# Reshaping a nanobody against a bacterial DUF1569 protein

The starting design was a nanobody modelled against a bacterial DUF1569 domain-containing protein, with its framework and CDR loops lying along a hydrophobic target helix. All structures and binding effects here were computed, and none is an experimental finding.

Target sequence: MMSLFDDNTKTELVTRLGQLSGDAERQWGKMDPAQTMAHVAVALAAATGDTPAKQSLLGKLLTPFFRKAILGEKPFGKNGPTAPVFVIADGREFGEERSRVVQLIDAFVAAGPEAAGRQPHVFLGAMTGDEWGRLQAKHIDHHLRQFGA

Starting nanobody: QVQLQQSGGGLVQAGGSLRLSCAASGRTDSIFAMGWFRQAPGKEREFVGGIRWINGITTYADSVRGRFTISRDDAKATVYLQMNSLKPEDTAVYYCATAKYVDVGGGTVLPFIWGQGTQVTVSS

This is the structural model for those sequences.
Amino acid sequence: MMSLFDDNTKTELVTRLGQLSGDAERQWGKMDPAQTMAHVAVALAAATGDTPAKQSLLGKLLTPFFRKAILGEKPFGKNGPTAPVFVIADGREFGEERSRVVQLIDAFVAAGPEAAGRQPHVFLGAMTGDEWGRLQAKHIDHHLRQFGA
Amino acid sequence: QVQLQQSGGGLVQAGGSLRLSCAASGRTDSIFAMGWFRQAPGKEREFVGGIRWINGITTYADSVRGRFTISRDDAKATVYLQMNSLKPEDTAVYYCATAKYVDVGGGTVLPFIWGQGTQVTVSS
């Protein structure tokens, strides 16, 4: 299973991020590439403790039904559920947001799985470091494919 | 646009039972799940239990497991909370809520749509 804590996985995802164009054709969803990078950055910041998180009531209702699917090997559905806290609606600058995503990936990996495992997920609640590594890799991969990368 | 109308509730002795109802109207065909939450005075709203709409699977908070049962009537788009063996600590305003899938070009699950709340008071 893909994880950001695997060096090959991290390298592949960062390479694909570097190849992503700010004007890439959206395959699904409503966010443009810049907004999507900002969305990914918010998720990464939560994993590193940069943004405090507490499991939401929405997460408490839905996690028993979706935890295995979210943390499993099967890719996210193209129009599957997304926590509302991660929706980006304002305009964003692509180059800045992509650079921030790469920096947050580096920070996440440098902090390591033990540090990540101390951070709860706003939707899933308590998480292990291994679960965070898999979730972040799967999430980044999903949004790269959203734009043909 | 889903609207939730709650009914039931009231005053009951400890050990007693109540059944709460939550009827959904509007575009109910997009409901993923419906859940029950409660808020006691001075406390944060907490999860009680939920039901996944498509397959009827339920889940419960530990504090109510074995005493509360969630069921549904698909034809009426209604969820019920059967509360048995009630305790004074179950006293709260009970809210139903739904998580609705909306295709807004990103497959977004919108925030909760909440019912109006129903007071349950359990006397000792």

Residues are numbered sequentially along each chain, without an antibody numbering scheme. The binder's Phe37, Arg45, Phe112 and Trp114 gathered around target Leu57, while its Ala33, Phe47 and Phe112 met target Leu61. Further along, binder Arg52 and Thr59 rested against target Phe65. Framework Glu44 formed a salt bridge with target Lys54, and CDR3 reached the target loop around Asn79.

## CDR2 and its neighbors

Changing Arg52 to Trp and Leu110 to Val appeared to impair predicted binding severely. Arg52, in CDR2, had lain against target Phe65, and Leu110, in CDR3, had grazed target Pro84. The variant could not be placed reliably. A rigid indole may have crowded the helix, but the two changes were not separated.

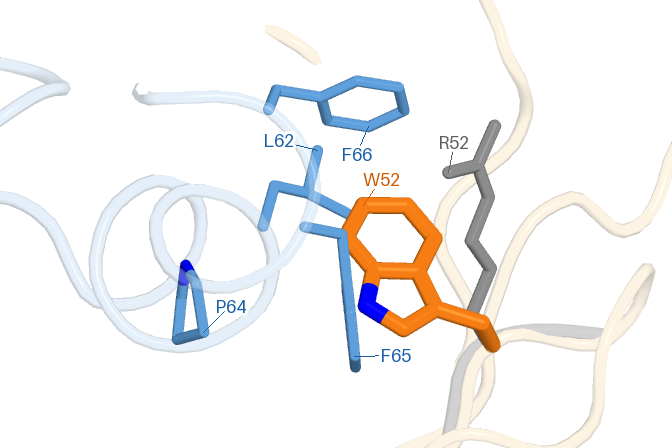
Arg52 to Trp near target Phe65 and Phe66, overlaid on the earlier pose, with the old side chain gray, the new one orange and target residues blue. In every panel, a dashed line is a polar contact in that particular model; a bond that most other predictions lack is treated as absent in the text.

In the next round, Gly50 to Ala with Thr59 to Ile greatly weakened modelled binding. Gly50 had sat just within reach of target Leu61 and Phe65, and Thr59 against Pro64 and Phe65. No dependable pose emerged, so extra hydrophobic bulk may not have fitted here.

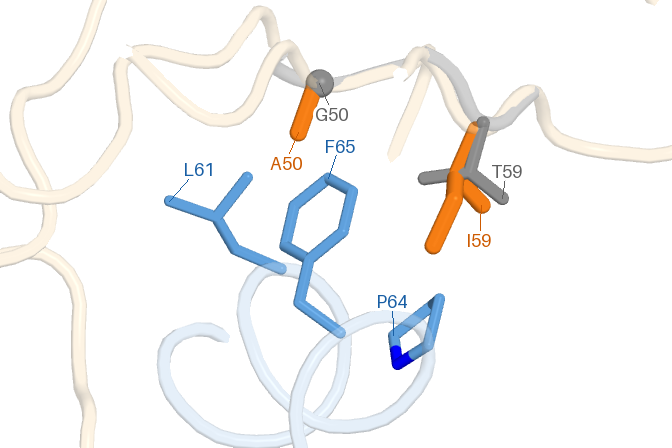
Thr59 to Ile and Gly50 to Ala on the earlier pose, with target Leu61, Pro64 and Phe65.

Under Gly35 to Arg, Gly50 to Asp and Pro111 to Tyr, predicted binding was worse. Both glycines had bordered target Leu61, and Pro111 had met target Pro84. The nanobody now sat differently, with Arg35 hydrogen-bonded to target Thr48 and salt-bridged to target Asp50, while the other new residues made only glancing contact. Charges facing a hydrophobic helix plausibly drove the move.

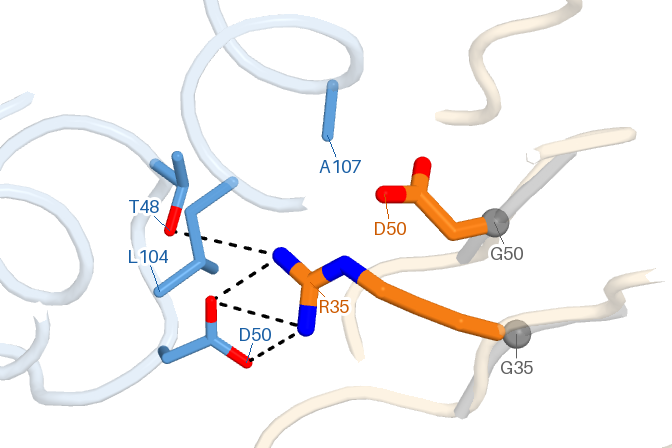
Gly35 to Arg and Gly50 to Asp in the new pose, with target Thr48, Asp50, Leu104 and Ala107.

## CDR3 between helix and loops

The computed verdict on Pro111 to Tyr with Phe112 to Trp was sharply reduced binding. Pro111 had touched target Pro84, and Phe112 had nestled among target Leu57, Leu58 and Leu61. The resulting pose was uncertain, perhaps because two enlarged neighbors overfilled the space.

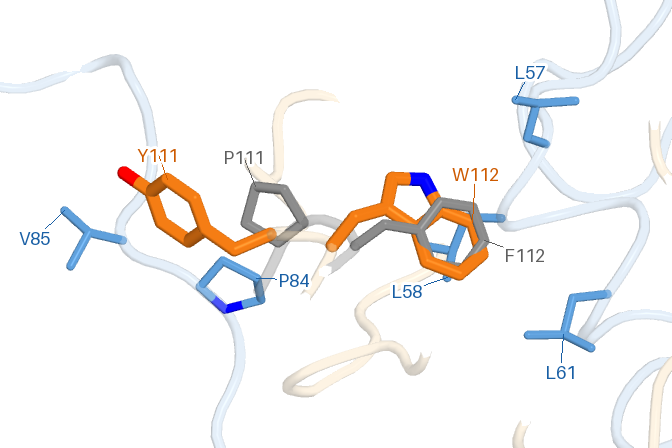
Phe112 to Trp and Pro111 to Tyr, with target Leu57, Leu58, Leu61 and Pro84.

Gly105 to Tyr with Phe112 to Leu was predicted to be favorable. Gly105 had only skimmed the target near Lys30 and Asn79, whereas the tyrosine lay against Ala69, Ile70 and Phe76. Leu112 kept target Leu57 and Leu58 but released Leu61. Binder Arg52 also gained target Phe66, and binder Val104 gained Phe123. The added nonpolar contact may have helped, and both changes were carried forward.

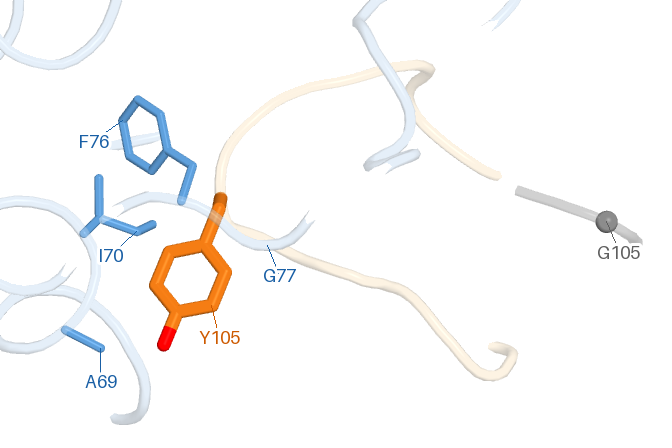
Gly105 to Tyr in the new pose, with target Ala69, Ile70, Phe76 and Gly77.

Gly35 to Asp with Val109 to Gln appeared to impair modelled binding heavily. Gly35 had bordered target Leu61, while Val109 had contacted target Leu58 and Ala83 and bonded through its backbone to Thr82. No credible complex was found. Burying polar groups against leucines could explain this.

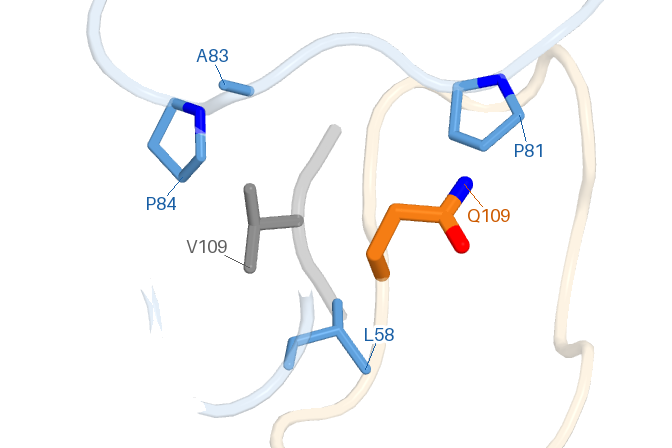
Val109 to Gln on the earlier pose, with target Leu58, Pro81, Ala83 and Pro84.

Phe32 to Pro, Gly35 to Ser and Tyr105 to His together had essentially no effect on predicted binding. The pose shifted. Pro32 kept target Phe66 and added Leu62, and the small Ser35 settled against Leu61. His105 traded the tyrosine's partners for target Ala89, hydrogen-bonding to its backbone. Gains and losses seemingly balanced, and the best design so far stood.

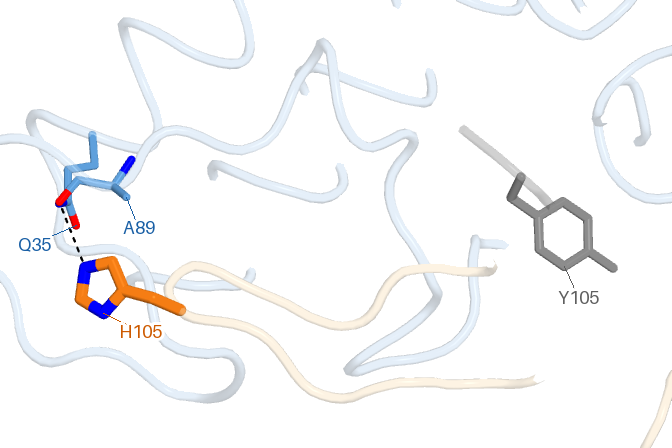
Tyr105 to His in the new pose, with target Gln35 and Ala89.

Under Gly107 to Arg and Pro111 to Gln, computed binding was better. Gly107 had made a backbone hydrogen bond with target Thr82. In a shifted pose, the arginine lay along target Met31 and hydrogen-bonded to Gln35 and the Ile88 backbone, suiting a site with both polar and nonpolar parts. Gln111 brushed target Leu58, where the proline had lacked a steady partner. Binder Tyr105 exchanged target Phe76 for Ala89, and Leu110 gained Leu58. Both changes were kept.

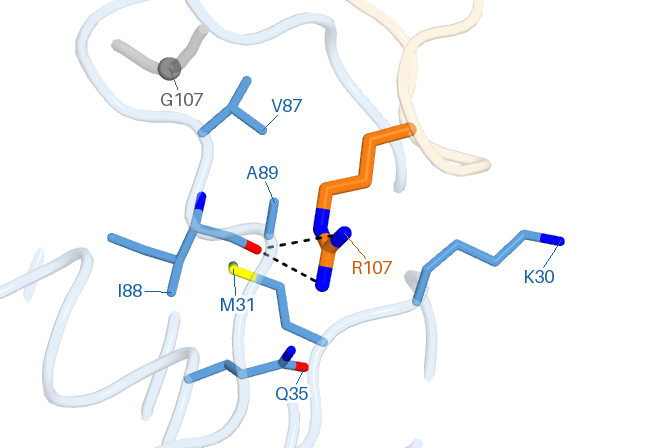
Gly107 to Arg in the new pose, with target Met31, Gln35, Ile88 and their neighbors.

## Around target Phe65 and Pro81

The predicted verdict on Phe32 to Ser, Thr59 to Asn and Leu110 to Ile was roughly unchanged binding. Ser32 lost most of the ring's contact with target Leu62 and Phe66, and Asn59 kept Pro64 and Phe65. Ile110 retained target Leu58 and Pro81, adding Leu62 and a backbone bond to Thr82, which may have offset the loss. None was retained.

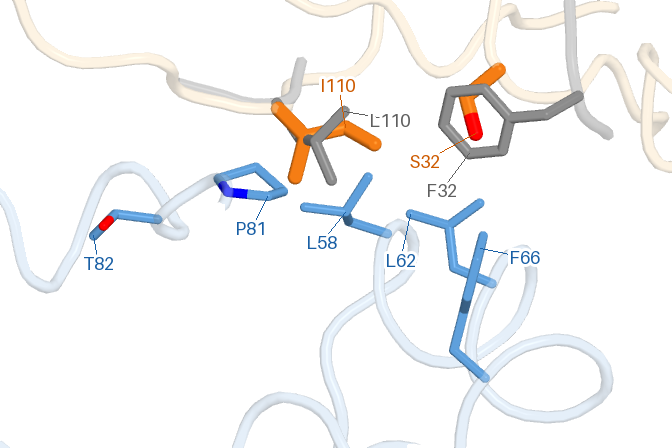
Leu110 to Ile and Phe32 to Ser, with target Leu58, Leu62, Phe66, Pro81 and Thr82.

Arg52 to Leu with Thr108 to Val was about neutral in the model and was set aside. Leu52 kept target Phe65 and added Phe66, suggesting that arginine's charge was dispensable. Val108 preserved threonine's contact with target Pro81 and its backbone bond to Thr82.

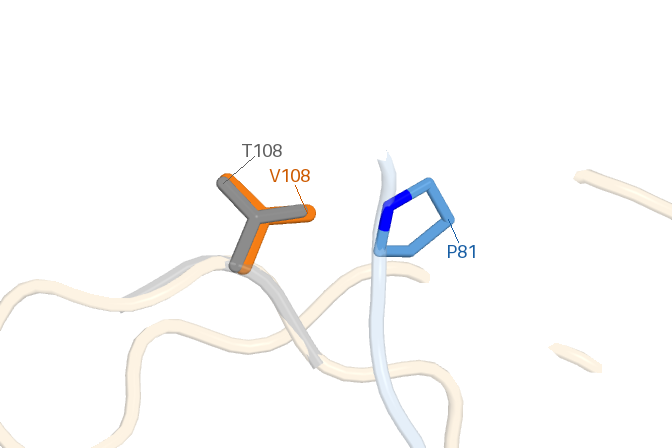
Thr108 to Val beside target Pro81.

Ala99 to Met with Thr108 to Phe appeared to leave predicted binding much as it was, and neither was adopted. Met99 touched target Leu62, as alanine had. Phe108 lost target Pro81 but kept the Thr82 bond, which needs no particular side chain.

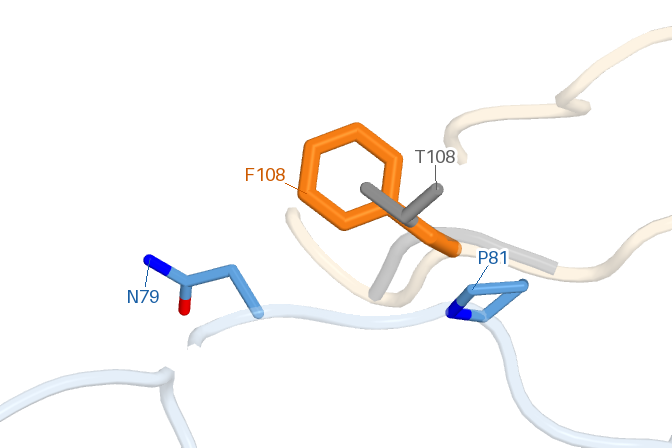
Thr108 to Phe, with target Asn79 and Pro81.

Ile57 to Ser, Thr108 to Val and Val109 to Thr had no clear effect on computed binding. Binder position 57 remained at the fringe of target Phe65. Valine and threonine have similar shapes, and the swapped residues kept their contacts with target Pro81, Thr82 and Pro84. The best design so far stayed in place.

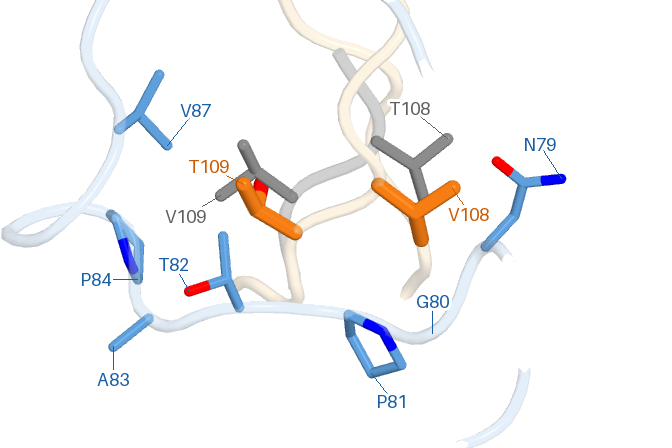
Thr108 to Val and Val109 to Thr along the target loop containing Pro81, Thr82 and Pro84.

## CDR1 and the CDR3 loop

Under Ala33 to Ile, Ile51 to Met and Arg107 to His, predicted binding was better. Ala33 had reached only target Phe65, whereas isoleucine spanned Leu61, Leu62 and Phe65. Position 51 stayed marginal. His107 gave up the bond to target Gln35 but kept Met31 and the Ile88 backbone bond, and also fitted against Thr82, Val87 and Ile88. Closer packing at both sites probably outweighed contacts lost by binder Phe32 and Ala99. All three changes went forward.

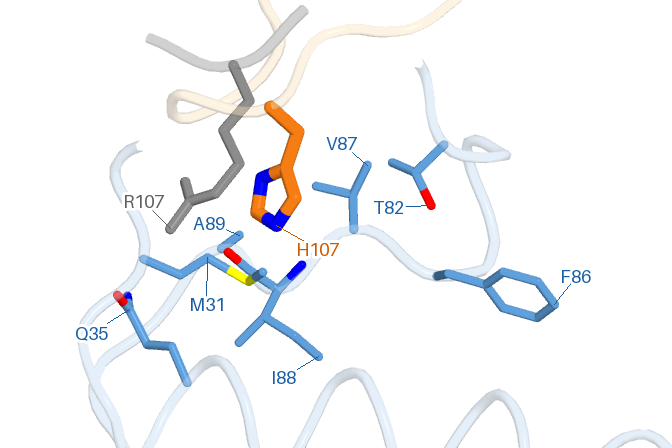
Arg107 to His, with target Met31, Gln35, Thr82, Val87 and Ile88.

The modelled verdict on Arg52 to Ile, Gly106 to Glu and Thr108 to Tyr was reduced binding. Ile52 kept target Phe65 and Phe66. Glu106 formed a salt bridge with target Lys30, which glycine had merely approached. Tyr108 traded target Pro81 for Asn79 while holding the Thr82 bond. These contacts did not explain the decline.

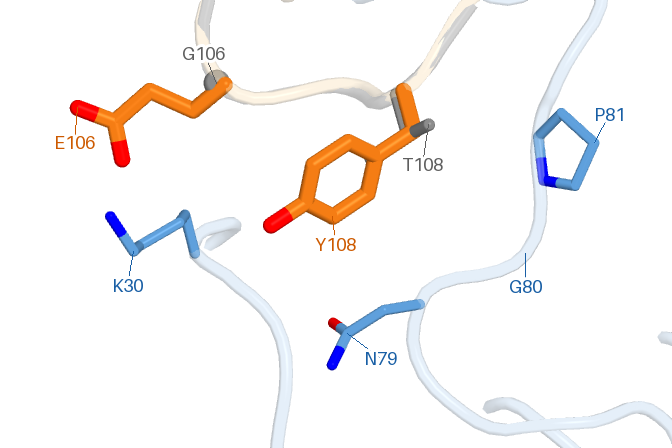
Thr108 to Tyr and Gly106 to Glu, with target Lys30, Asn79, Gly80 and Pro81.

Ile33 to Phe with His107 to Arg was computed to be unfavorable. Phe33 gained target Phe66 but lost Leu61, as did binder Phe37. Arg107 still met target Met31, Thr82 and Val87, but lost Ile88 and its backbone bond. Either site could have been responsible.

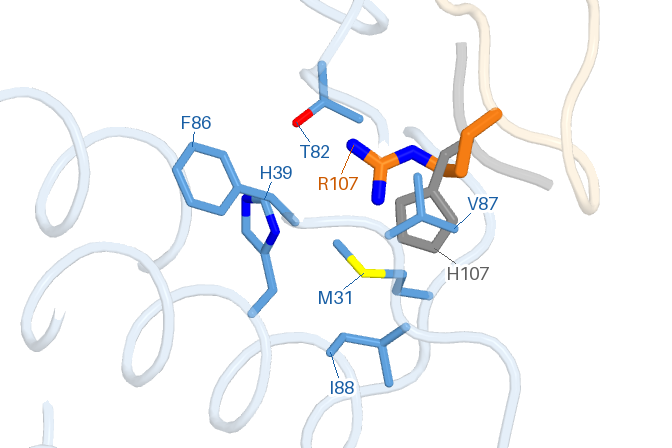
His107 to Arg, with target Met31, Thr82, Val87 and Ile88.

Ile33 to Glu, Met34 to Ile and Ala99 to Asp appeared to impair predicted binding drastically. Ile33 had covered target Leu61, Leu62 and Phe65, while Met34 had skirted Leu61 and Ala99 had skirted Leu58. No trustworthy pose remained, plausibly because carboxylates are costly to bury against leucines.

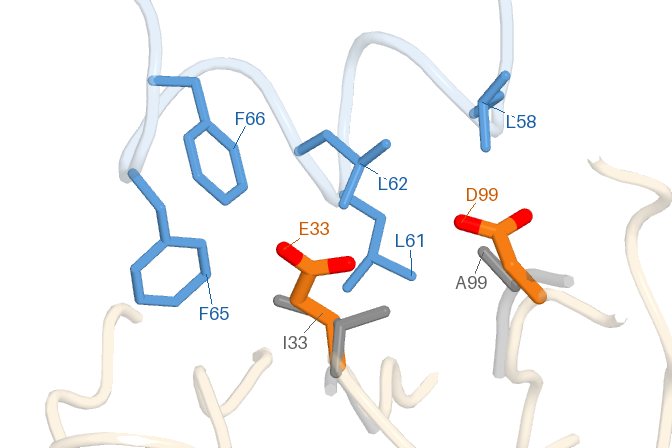
Ile33 to Glu and Ala99 to Asp on the earlier pose, with target Leu58, Leu61, Leu62, Phe65 and Phe66.

Tyr101 to Phe with Leu110 to Ile had little effect on expected binding and was not kept. Phe101 loosened the tyrosine's contact with target Pro81, while Ile110 added target Leu62 to Leu58 and Pro81, possibly compensating.

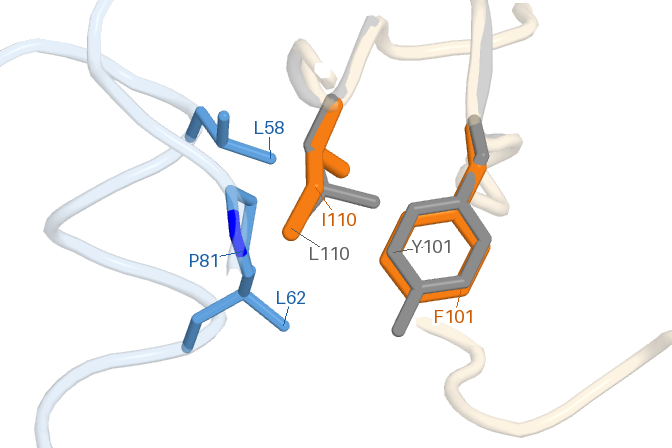
Leu110 to Ile and Tyr101 to Phe, with target Leu58, Leu62 and Pro81.

Under Ile33 to Arg, Gly106 to Leu and Leu112 to Phe, predicted binding was far worse. Ile33 and Leu112 had gripped the target's leucine-rich helix, and Gly106 had lain near target Lys30. The model found no convincing placement. A buried charge at position 33 was one possible cause, though the other changes added bulk.

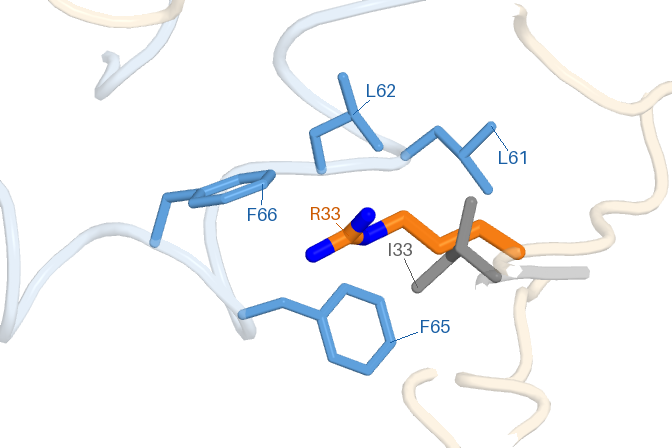
Ile33 to Arg, with target Leu61, Leu62, Phe65 and Phe66.

## What this target wants

The best design overall carried Ile33, Met51, Tyr105, His107, Gln111 and Leu112. Its interface was confidently modelled, and its predicted binding was far better than the starting design's.

Final nanobody: QVQLQQSGGGLVQAGGSLRLSCAASGRTDSIFIMGWFRQAPGKEREFVGGMRWINGITTYADSVRGRFTISRDDAKATVYLQMNSLKPEDTAVYYCATAKYVDVYGHTVLQLIWGQGTQVTVSS

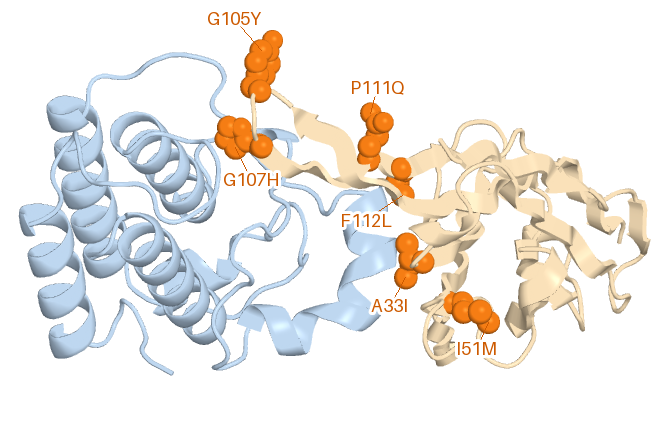
The final complex, with the target pale blue, the binder pale orange and side chains that differ from the start as orange spheres.

The predictions favored snug, nonpolar coverage of the target helix from Leu57 to Phe66. On the binder, that meant medium aliphatic side chains at 33, 110 and 112, supported by framework Phe37, Phe47 and Trp114, with Glu44 pairing with target Lys54. Position 52 accepted arginine or leucine against target Phe65.

At the target's loops, they favored binder Tyr105 against Val87 and Ala89, and His107 lodged beside Met31 and bonded to the Ile88 backbone. Binder position 108 held target Thr82 through its backbone and tolerated several side chains, while valine or threonine at 109 suited target Pro84.

They disfavored variants with charges facing the helix at binder positions 33, 35, 50 or 99, tryptophan at 52 or 112, or a replacement for Gly50 or Gly106. Because every round combined changes, these preferences remain inferences about individual positions.